# Side-chain substitutions in a minibinder against RusA

The binding site on the endodeoxyribonuclease RusA poses a mixed chemical problem. Its strands and loops expose aromatic and aliphatic side chains among polar and charged ones, so a binder must cover greasy surface without burying polar groups unpaired. The binder here is a helical protein of 84 residues.

Target sequence: MTYAGEVRGQGRPRFARSGHAYKDAASRAYEERLAQCWVEQSGACFDGPVRVSVSVWRHLPRSKPKGVTEEPDTLKPDADNIAKAVLDALNGVAWRDDSQVVALSVRKFPRRRVPTDTDILYVVVESEEL

Starting binder: DKYYRYFRQAIMTFFFLASSGEYELARHVLRELMAFLEALEDDDEFDDDGRELKKFFEKILDAFKNGNPEKGVEIFYEFLEELQ

Modelled complex:
Amino acid sequence: MTYAGEVRGQGRPRFARSGHAYKDAASRAYEERLAQCWVEQSGACFDGPVRVSVSVWRHLPRSKPKGVTEEPDTLKPDADNIAKAVLDALNGVAWRDDSQVVALSVRKFPRRRVPTDTDILYVVVESEEL
Amino acid sequence: DKYYRYFRQAIMTFFFLASSGEYELARHVLRELMAFLEALEDDDEFDDDGRELKKFFEKILDAFKNGNPEKGVEIFYEFLEELQ
């Protein structure tokens, strides 16, 4: 699955006055976009164990000096929060339950100057049934 | 339009993966692109340009499958030059 747009991470849970945890509207909307992207491009729902790989490229901010062509992506959202948002979005969509995910890798690649200020999230889901 | 957007995103994703040395993941993108082009081949909109594009990405994918991803990246850069 290739997704072009703002890459978000899972935020901290919010709590209702009742003490129940809940997810904010922006986080739900992002997860819905990721789920829709998966359905349109892959549509698979895995029944067995899976391996998940998450790769992120974010554009270099225009405020950086023009001599800077790339830099490590050490800014928020954090890699683990990006991965958690992907897992939450694809749970019940690309697999039935998160317990099927037996391996998870995530990497934020160096930010690079691109003409369109385009960010990319790439997700691979593979069966681990052997 | 929707198909053009996917194609552009997939090409950009391949470029970023290959330029980052992520050849295994770059091969996955190539397989997804080939599956997409094969699906379009059954559509009336698949023309001679689409057939040439499919042949081109087949050469890149074959280079990756044969354990020569650097050759595949070289072929891809030749493709980008021809799009200019």
């Amino acid at each position: 699955m290739t997704y072009a747009g703002e890459v978000r991470g899972q935020g901290r849970p919010r709590f209702a006055r009742s003490g129940h945890a809940y997810k904010d509207a922006a986080s739900r909307a992002y997860e819905e976009r990721l789920a829709q992207c998966w359905v349109e491009q892959s549509g698979a729902c895995f029944d067995g164990p899976v391996r998940v790989s998450v790769s992120v490229w974010r554009h270099l901010p225009r405020s950086k000096p023009k001599g800077v062509t790339e830099e490590p992506d050490t800014l928020k959202p954090d890699a683990d929060n990006i991965a958690k948002a992907v897992l939450d979005a694809l749970n019940g969509v690309a697999w039935r339950d998160d317990s099927q995910v037996v391996a998870l890798s995530v990497r934020k690649f160096p930010r690079r100057r691109v003409p369109t200020d385009t960010d990319i999230l790439y997700v691979v889901v593979e069966s681990e049934e052997l | 339009d929707k198909y053009y957007r996917y194609f552009r995103q997939a090409i950009m994703t391949f470029f970023f993966l290959a330029s980052s040395g992520e050849y295994e993941l770059a091969r996955h993108v190539l397989r997804e692109l080939m599956a997409f082009l094969e699906a379009l081949e059954d559509d009336d909109e698949f023309d001679d340009d689409g057939r040439e594009l499919k042949k081109f990405f087949e050469k890149i994918l074959d280079a990756f499958k044969n354990g020569n991803p650097e050759k595949g990246v070289e072929i891809f850069y030749e493709f980008l030059e021809e799009l200019q």

All structures and outcomes are computed predictions, with no experimental test. Each mutant is compared with the parent, the best design up to that point. Initially, binder helix 1 runs from target Gln41 and Thr2 past Trp57 to Arg112, while helix 2 lies against target Tyr122.

## Ala10Gln

After Ala10Gln, the binder is predicted to match the parent in affinity. In helix 1, alanine only grazes target Thr2, whereas glutamine hydrogen-bonds to it. However, binder Tyr6, Gln9 and Thr13 lose their contacts with Thr2, which may cancel the benefit. The parent is retained.

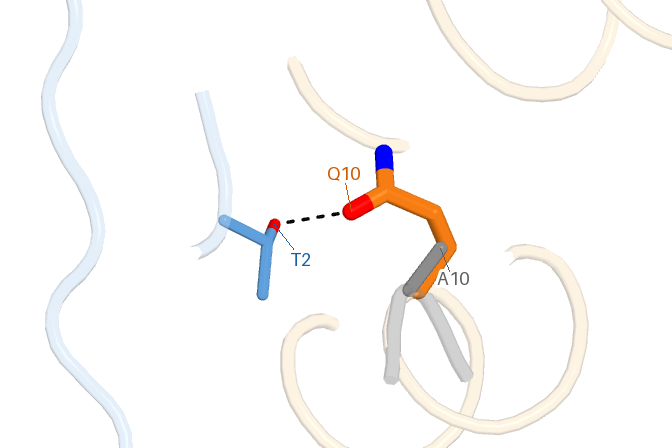
Ala10Gln beside target Thr2, with the old side chain gray, the new one orange and target residues blue. These views use one predicted model apiece and draw its polar contacts as dashes; the description keeps to bonds found in a majority of the models.

## Gln9Asn + Leu17Ala + Ser19Glu + Ser20Phe

The modeled complex suggests that Gln9Asn + Leu17Ala + Ser19Glu + Ser20Phe tightens binding. All four lie in helix 1. Where serine reached only target Phe109, Phe20 also meets Trp57, Pro110 and Arg112, a surface well suited to an aromatic ring. Glu19 turns a hydrogen bond with target Arg112 into a salt bridge.

Ala17 keeps target Trp57 but gives up Tyr122, and binder Leu25 now contacts both. Asn9 loses glutamine's hydrogen bond to the target Thr2 backbone, and binder Tyr6 and Thr13 also release Thr2. No single substitution can be credited, and all four enter the parent.

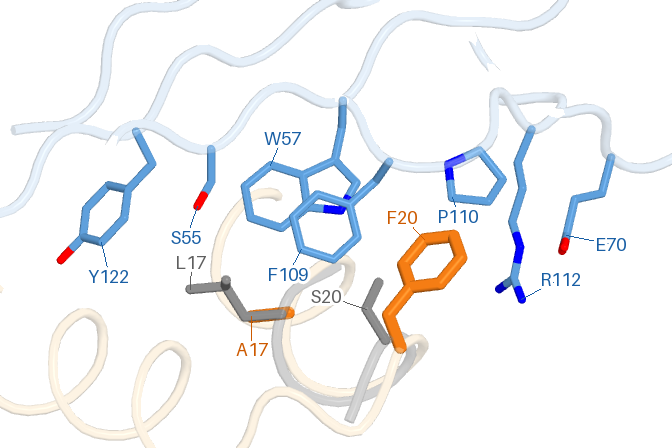
Ser20Phe and Leu17Ala with target Trp57, Phe109, Pro110, Arg112 and Tyr122.

## Ala10Gln on the new parent

According to the structural model, Ala10Gln now increases binding. Glutamine again hydrogen-bonds to target Thr2, this time with no losses elsewhere. The contacts it displaced before are already absent, which probably makes the bond a net gain. Gln10 is carried forward.

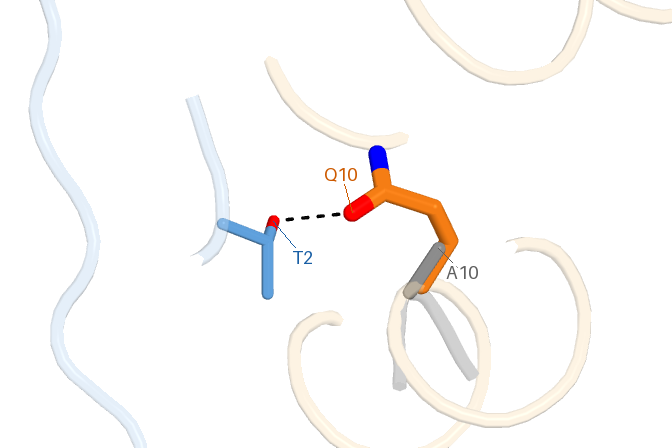
Ala10Gln beside target Thr2.

## Phe15Tyr + Phe16Asn

Carrying Phe15Tyr + Phe16Asn, the binder is expected to attach more firmly. Neither ring at position 15 makes lasting contact with the target. Binder Phe16 lay against target Trp57, Val114 and Ile120, while the smaller, polar asparagine keeps only Trp57. These contacts do not explain the gain. Both helix 1 substitutions join the parent.

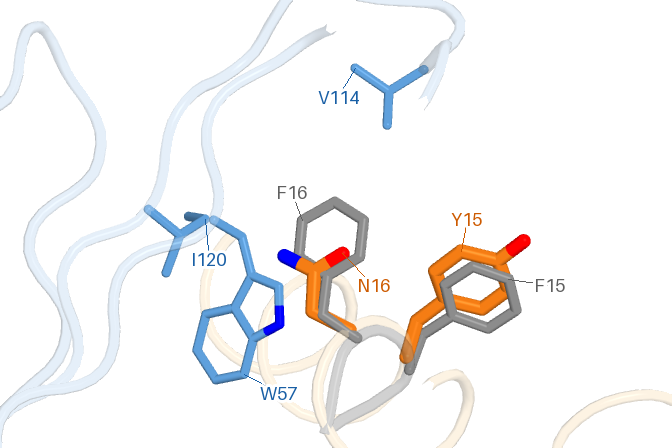
Phe16Asn and Phe15Tyr with target Trp57, Val114 and Ile120.

## Tyr6Asn

Computationally, the binder carrying Tyr6Asn compares unfavorably with the parent. The tyrosine rests against target Gln41, but the shorter asparagine finds no stable partner. Binder Gln10 also loses its bond to target Thr2. A new contact between binder His28 and target Tyr122 apparently fails to compensate, and the mutant is dropped.

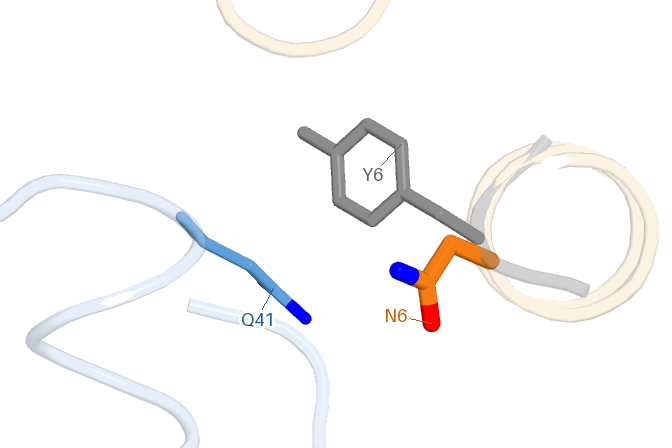
Tyr6Asn near target Gln41.

## Thr13Tyr + Glu19Trp

Thr13Tyr + Glu19Trp appears in the model to impair binding severely. The mutant cannot be placed reliably, so its contacts are unknown. In the parent, Thr13 sits against target Ile120 and Tyr122, where a ring may not fit, and tryptophan cannot reproduce the salt bridge from Glu19 to target Arg112. Either could be responsible, and neither is kept.

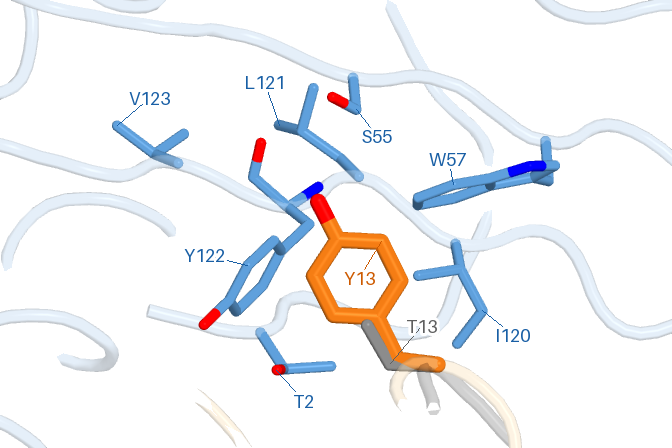
Thr13Tyr laid onto the parent's pose, near target Thr2, Trp57, Ile120 and Tyr122.

## Tyr6His + Thr13Met

After Tyr6His + Thr13Met, the binder shows a predicted loss in affinity. His6 preserves the contact with target Gln41. Met13 extends beyond target Ile120 and Tyr122 to Trp57, and binder Met12 gains target Val114 and Ile120. Binder Ala17 loses Trp57, however, so the longer methionine may be disturbing the fit. The parent stands despite the added contacts.

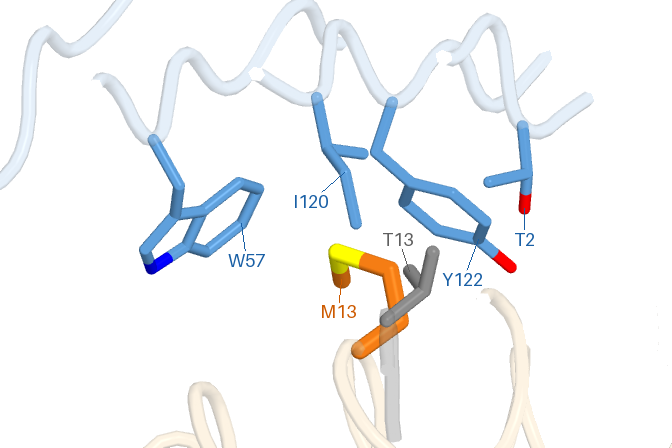
Thr13Met with target Thr2, Trp57, Ile120 and Tyr122.

## Asn16Phe + Ala17Ile + Phe20Leu + Glu22Ser

The modeled complex suggests that Asn16Phe + Ala17Ile + Phe20Leu + Glu22Ser greatly loosens binding. No dependable arrangement emerges. The set enlarges two residues facing target Trp57, removes the ring at position 20, and takes away the charge with which Glu22, in the loop after helix 1, pairs with target Arg107. The effects cannot be separated, and the set is discarded.

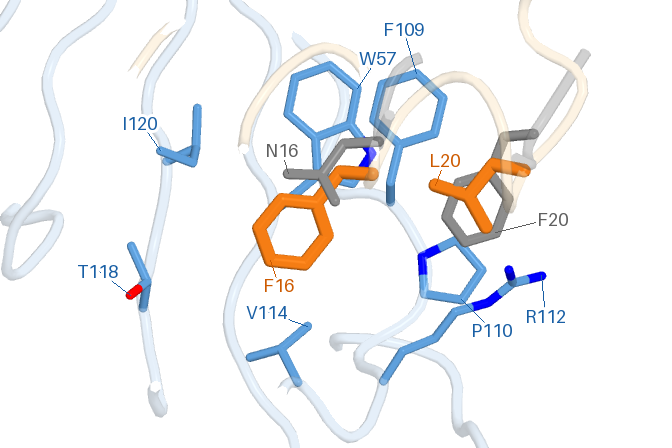
Phe20Leu and Asn16Phe with target Trp57, Phe109, Pro110, Arg112, Val114 and Ile120.

## Lys59Arg

According to the structural model, Lys59Arg leaves binding essentially unaffected. This helix 3 substitution preserves the positive charge, and neither side chain engages the target. Binder His28 picks up target Tyr122 without evident benefit. Lys59 stays.

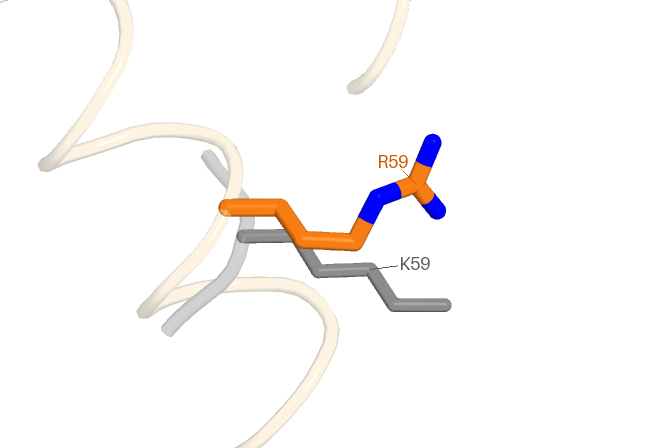
Lys59Arg, with no target residue close enough to draw.

## Ala17Ser

Carrying Ala17Ser, the binder is expected to attach about as firmly as the parent. Alanine's methyl group lies against target Trp57, while serine only brushes it. This position seems to tolerate a small polar side chain, but Ala17 is retained.

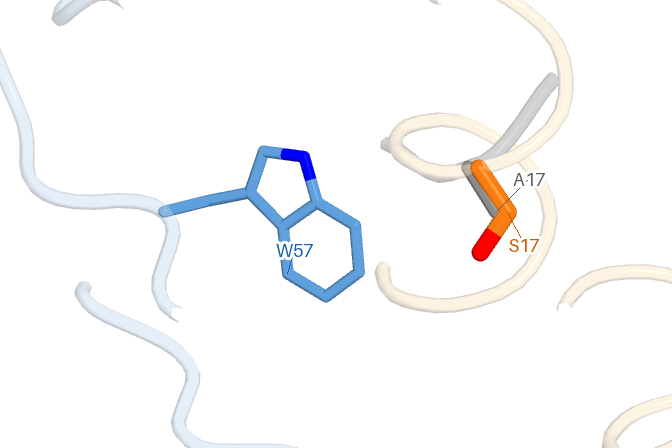
Ala17Ser beside target Trp57.

## Lys2Glu + Thr13Ser + Phe20Tyr + Glu32Met

Computationally, the binder carrying Lys2Glu + Thr13Ser + Phe20Tyr + Glu32Met binds far less favorably. Near the start of helix 1, Glu2 replaces a salt bridge to target Glu40 with like charges at close range. Ser13 hydrogen-bonds to target Thr2 but loses Ile120, and Tyr20 hydrogen-bonds to target Glu70 but leaves Trp57. In helix 2, Met32 cannot make glutamate's hydrogen bonds to target Tyr122 and the Met1 backbone.

Binder Gln10, Ala17 and Val29 also lose interactions. New packing around target Thr2 apparently cannot offset so much, and the parent is unchanged.

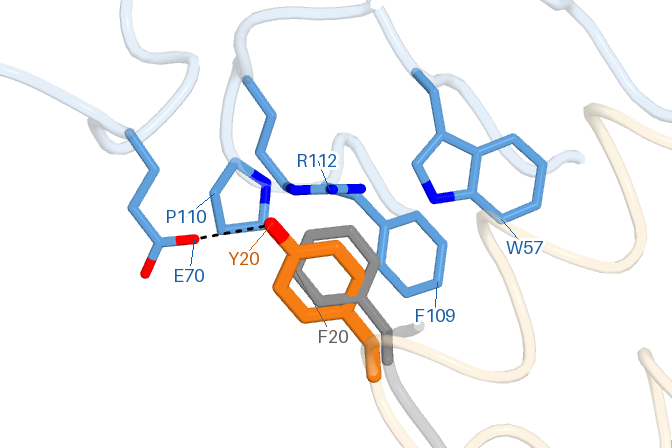
Phe20Tyr with target Trp57, Glu70, Phe109, Pro110 and Arg112.

## Met12Val + Thr13Ala + Ala17Pro + His28Gln

Met12Val + Thr13Ala + Ala17Pro + His28Gln appears to impair binding in the model. Val12 adds target Ile120 to its contact with Thr118, but Ala13 trades target Ile120 and Tyr122 for Thr2. Pro17 still touches target Trp57, although proline can distort a helix. In helix 2, Gln28 lies against target Tyr122 without histidine's hydrogen bond to it or its contact with Val124.

Binder Leu25 also loses target Trp57. These losses plausibly outweigh new contacts from binder Tyr15 to target Val114 and Pro115. The mutant is set aside.

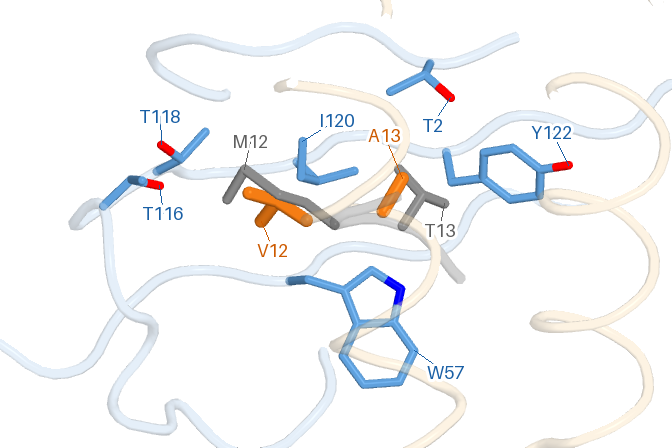
Thr13Ala and Met12Val with target Thr2, Thr118, Ile120 and Tyr122.

## Tyr6Asn + Glu19Asp + Phe20Asp + Asn66Ala

After Tyr6Asn + Glu19Asp + Phe20Asp + Asn66Ala, the binder shows a large predicted loss in affinity. Both aspartates form salt bridges with target Arg112, and Asp20 hydrogen-bonds to Trp57. Yet a small carboxylate now replaces a ring on a largely hydrophobic patch, probably at a cost in packing and desolvation. Asn6 scarcely reaches target Gln41, and binder Gln10 again loses its bond to Thr2. Position 66, in helix 3, is off the interface. None of the four is kept.

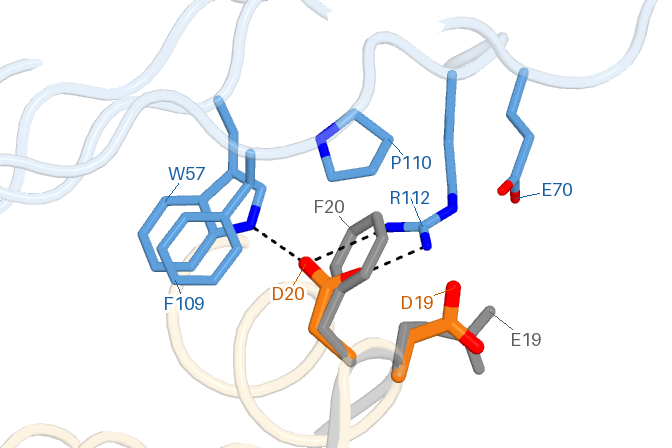
Phe20Asp and Glu19Asp with target Trp57, Phe109, Pro110 and Arg112.

## Tyr6Asn + Gln10Tyr

The modeled complex suggests that Tyr6Asn + Gln10Tyr tightens binding. Tyr10 gives up glutamine's hydrogen bond but lies against both target Thr2 and Gln41, and Asn6 now hydrogen-bonds to target Glu40 and Gln41. Binder Arg5 gains a salt bridge to Glu40, and binder Asn9 a backbone hydrogen bond with Thr2.

Because Tyr6Asn alone is unfavorable, the gain depends on Gln10Tyr, which is not tested singly. The ring, moved one helical turn, may position the asparagine for bonding. The pair enters the parent.

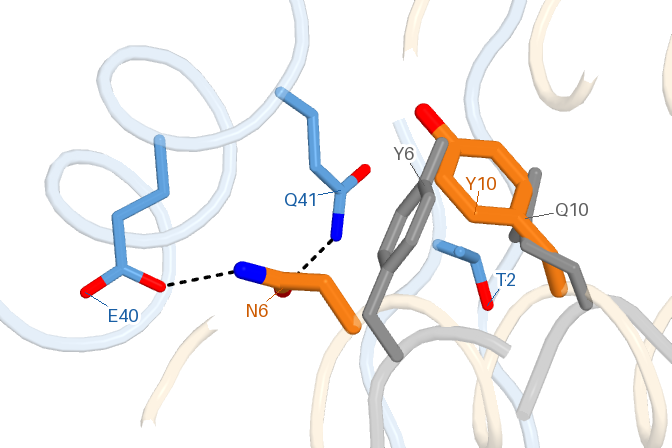
Tyr6Asn and Gln10Tyr with target Thr2, Glu40 and Gln41.

## Phe79Leu

According to the structural model, Phe79Leu makes little difference to binding. Both side chains are hydrophobic, and neither holds a target contact from helix 4. Phe79 stays.

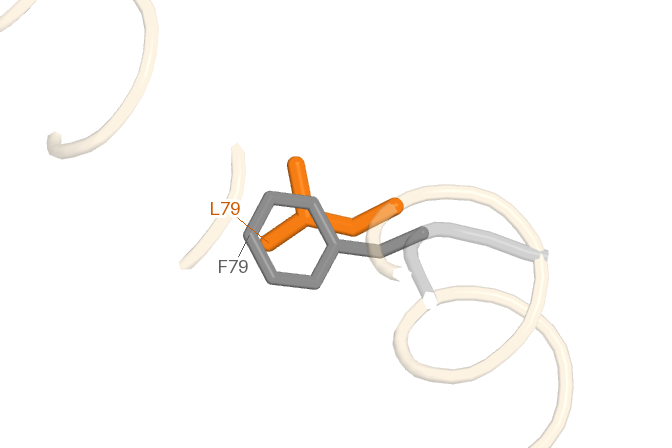
Phe79Leu, with no target residue close enough to draw.

## Ala17Leu + Glu22Phe

Carrying Ala17Leu + Glu22Phe, the binder is expected to attach far less firmly. Its placement is too uncertain to assign contacts. Phe22 cannot form the salt bridge to target Arg107. Leucine fitted at position 17 in the starting design, but may now compete with binder Phe20 for room at target Trp57. The pair is not adopted.

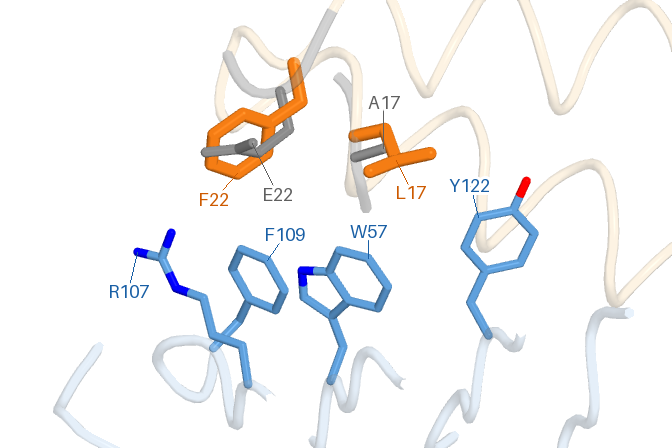
Glu22Phe and Ala17Leu with target Trp57, Arg107, Phe109 and Tyr122.

## The best design and what RusA asks of a binder

The best design is the parent established by Tyr6Asn + Gln10Tyr. It differs from the start by Tyr6Asn + Gln9Asn + Ala10Tyr + Phe15Tyr + Phe16Asn + Leu17Ala + Ser19Glu + Ser20Phe. Its predicted binding is far better, and its interface is modeled with confidence.

Final binder: DKYYRNFRNYIMTFYNAAEFGEYELARHVLRELMAFLEALEDDDEFDDDGRELKKFFEKILDAFKNGNPEKGVEIFYEFLEELQ

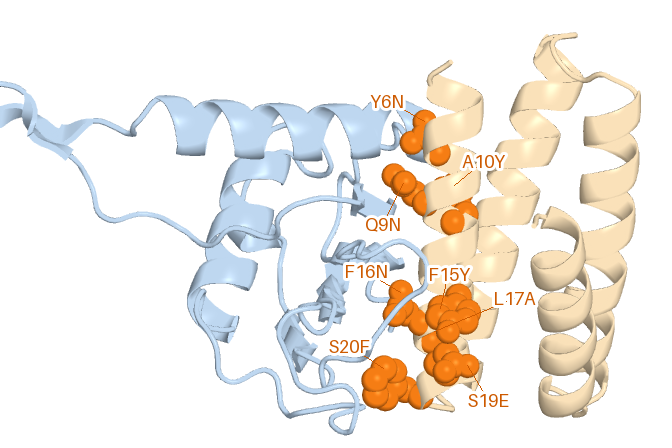
The final complex, with the target pale blue, the binder pale orange and side chains that differ from the start as orange spheres.

The predictions favor a phenylalanine at binder position 20, covering target Trp57, Phe109, Pro110 and Arg112, flanked by glutamates at 19 and 22 that pair with target Arg112 and Arg107. Modest side chains suit the middle of helix 1: threonine at 13 against target Ile120 and Tyr122, and asparagine at 16 and alanine or serine at 17 beside Trp57.

Near the binder's N-terminus, the models prefer Asn6 together with Tyr10 at target Thr2, Glu40 and Gln41, with positive charge facing Glu40. In helix 2, binder Leu25, Val29 and Glu32 hold target Tyr122 through packing and hydrogen bonds.

Mutants that replace Thr13, Phe20 or Glu22, add bulk at 17, or put an acid at position 2 are all predicted to bind worse, although each carries other substitutions that may share the blame. Conservative changes away from the interface offer no computed gain, and extra contacts alone do not guarantee one.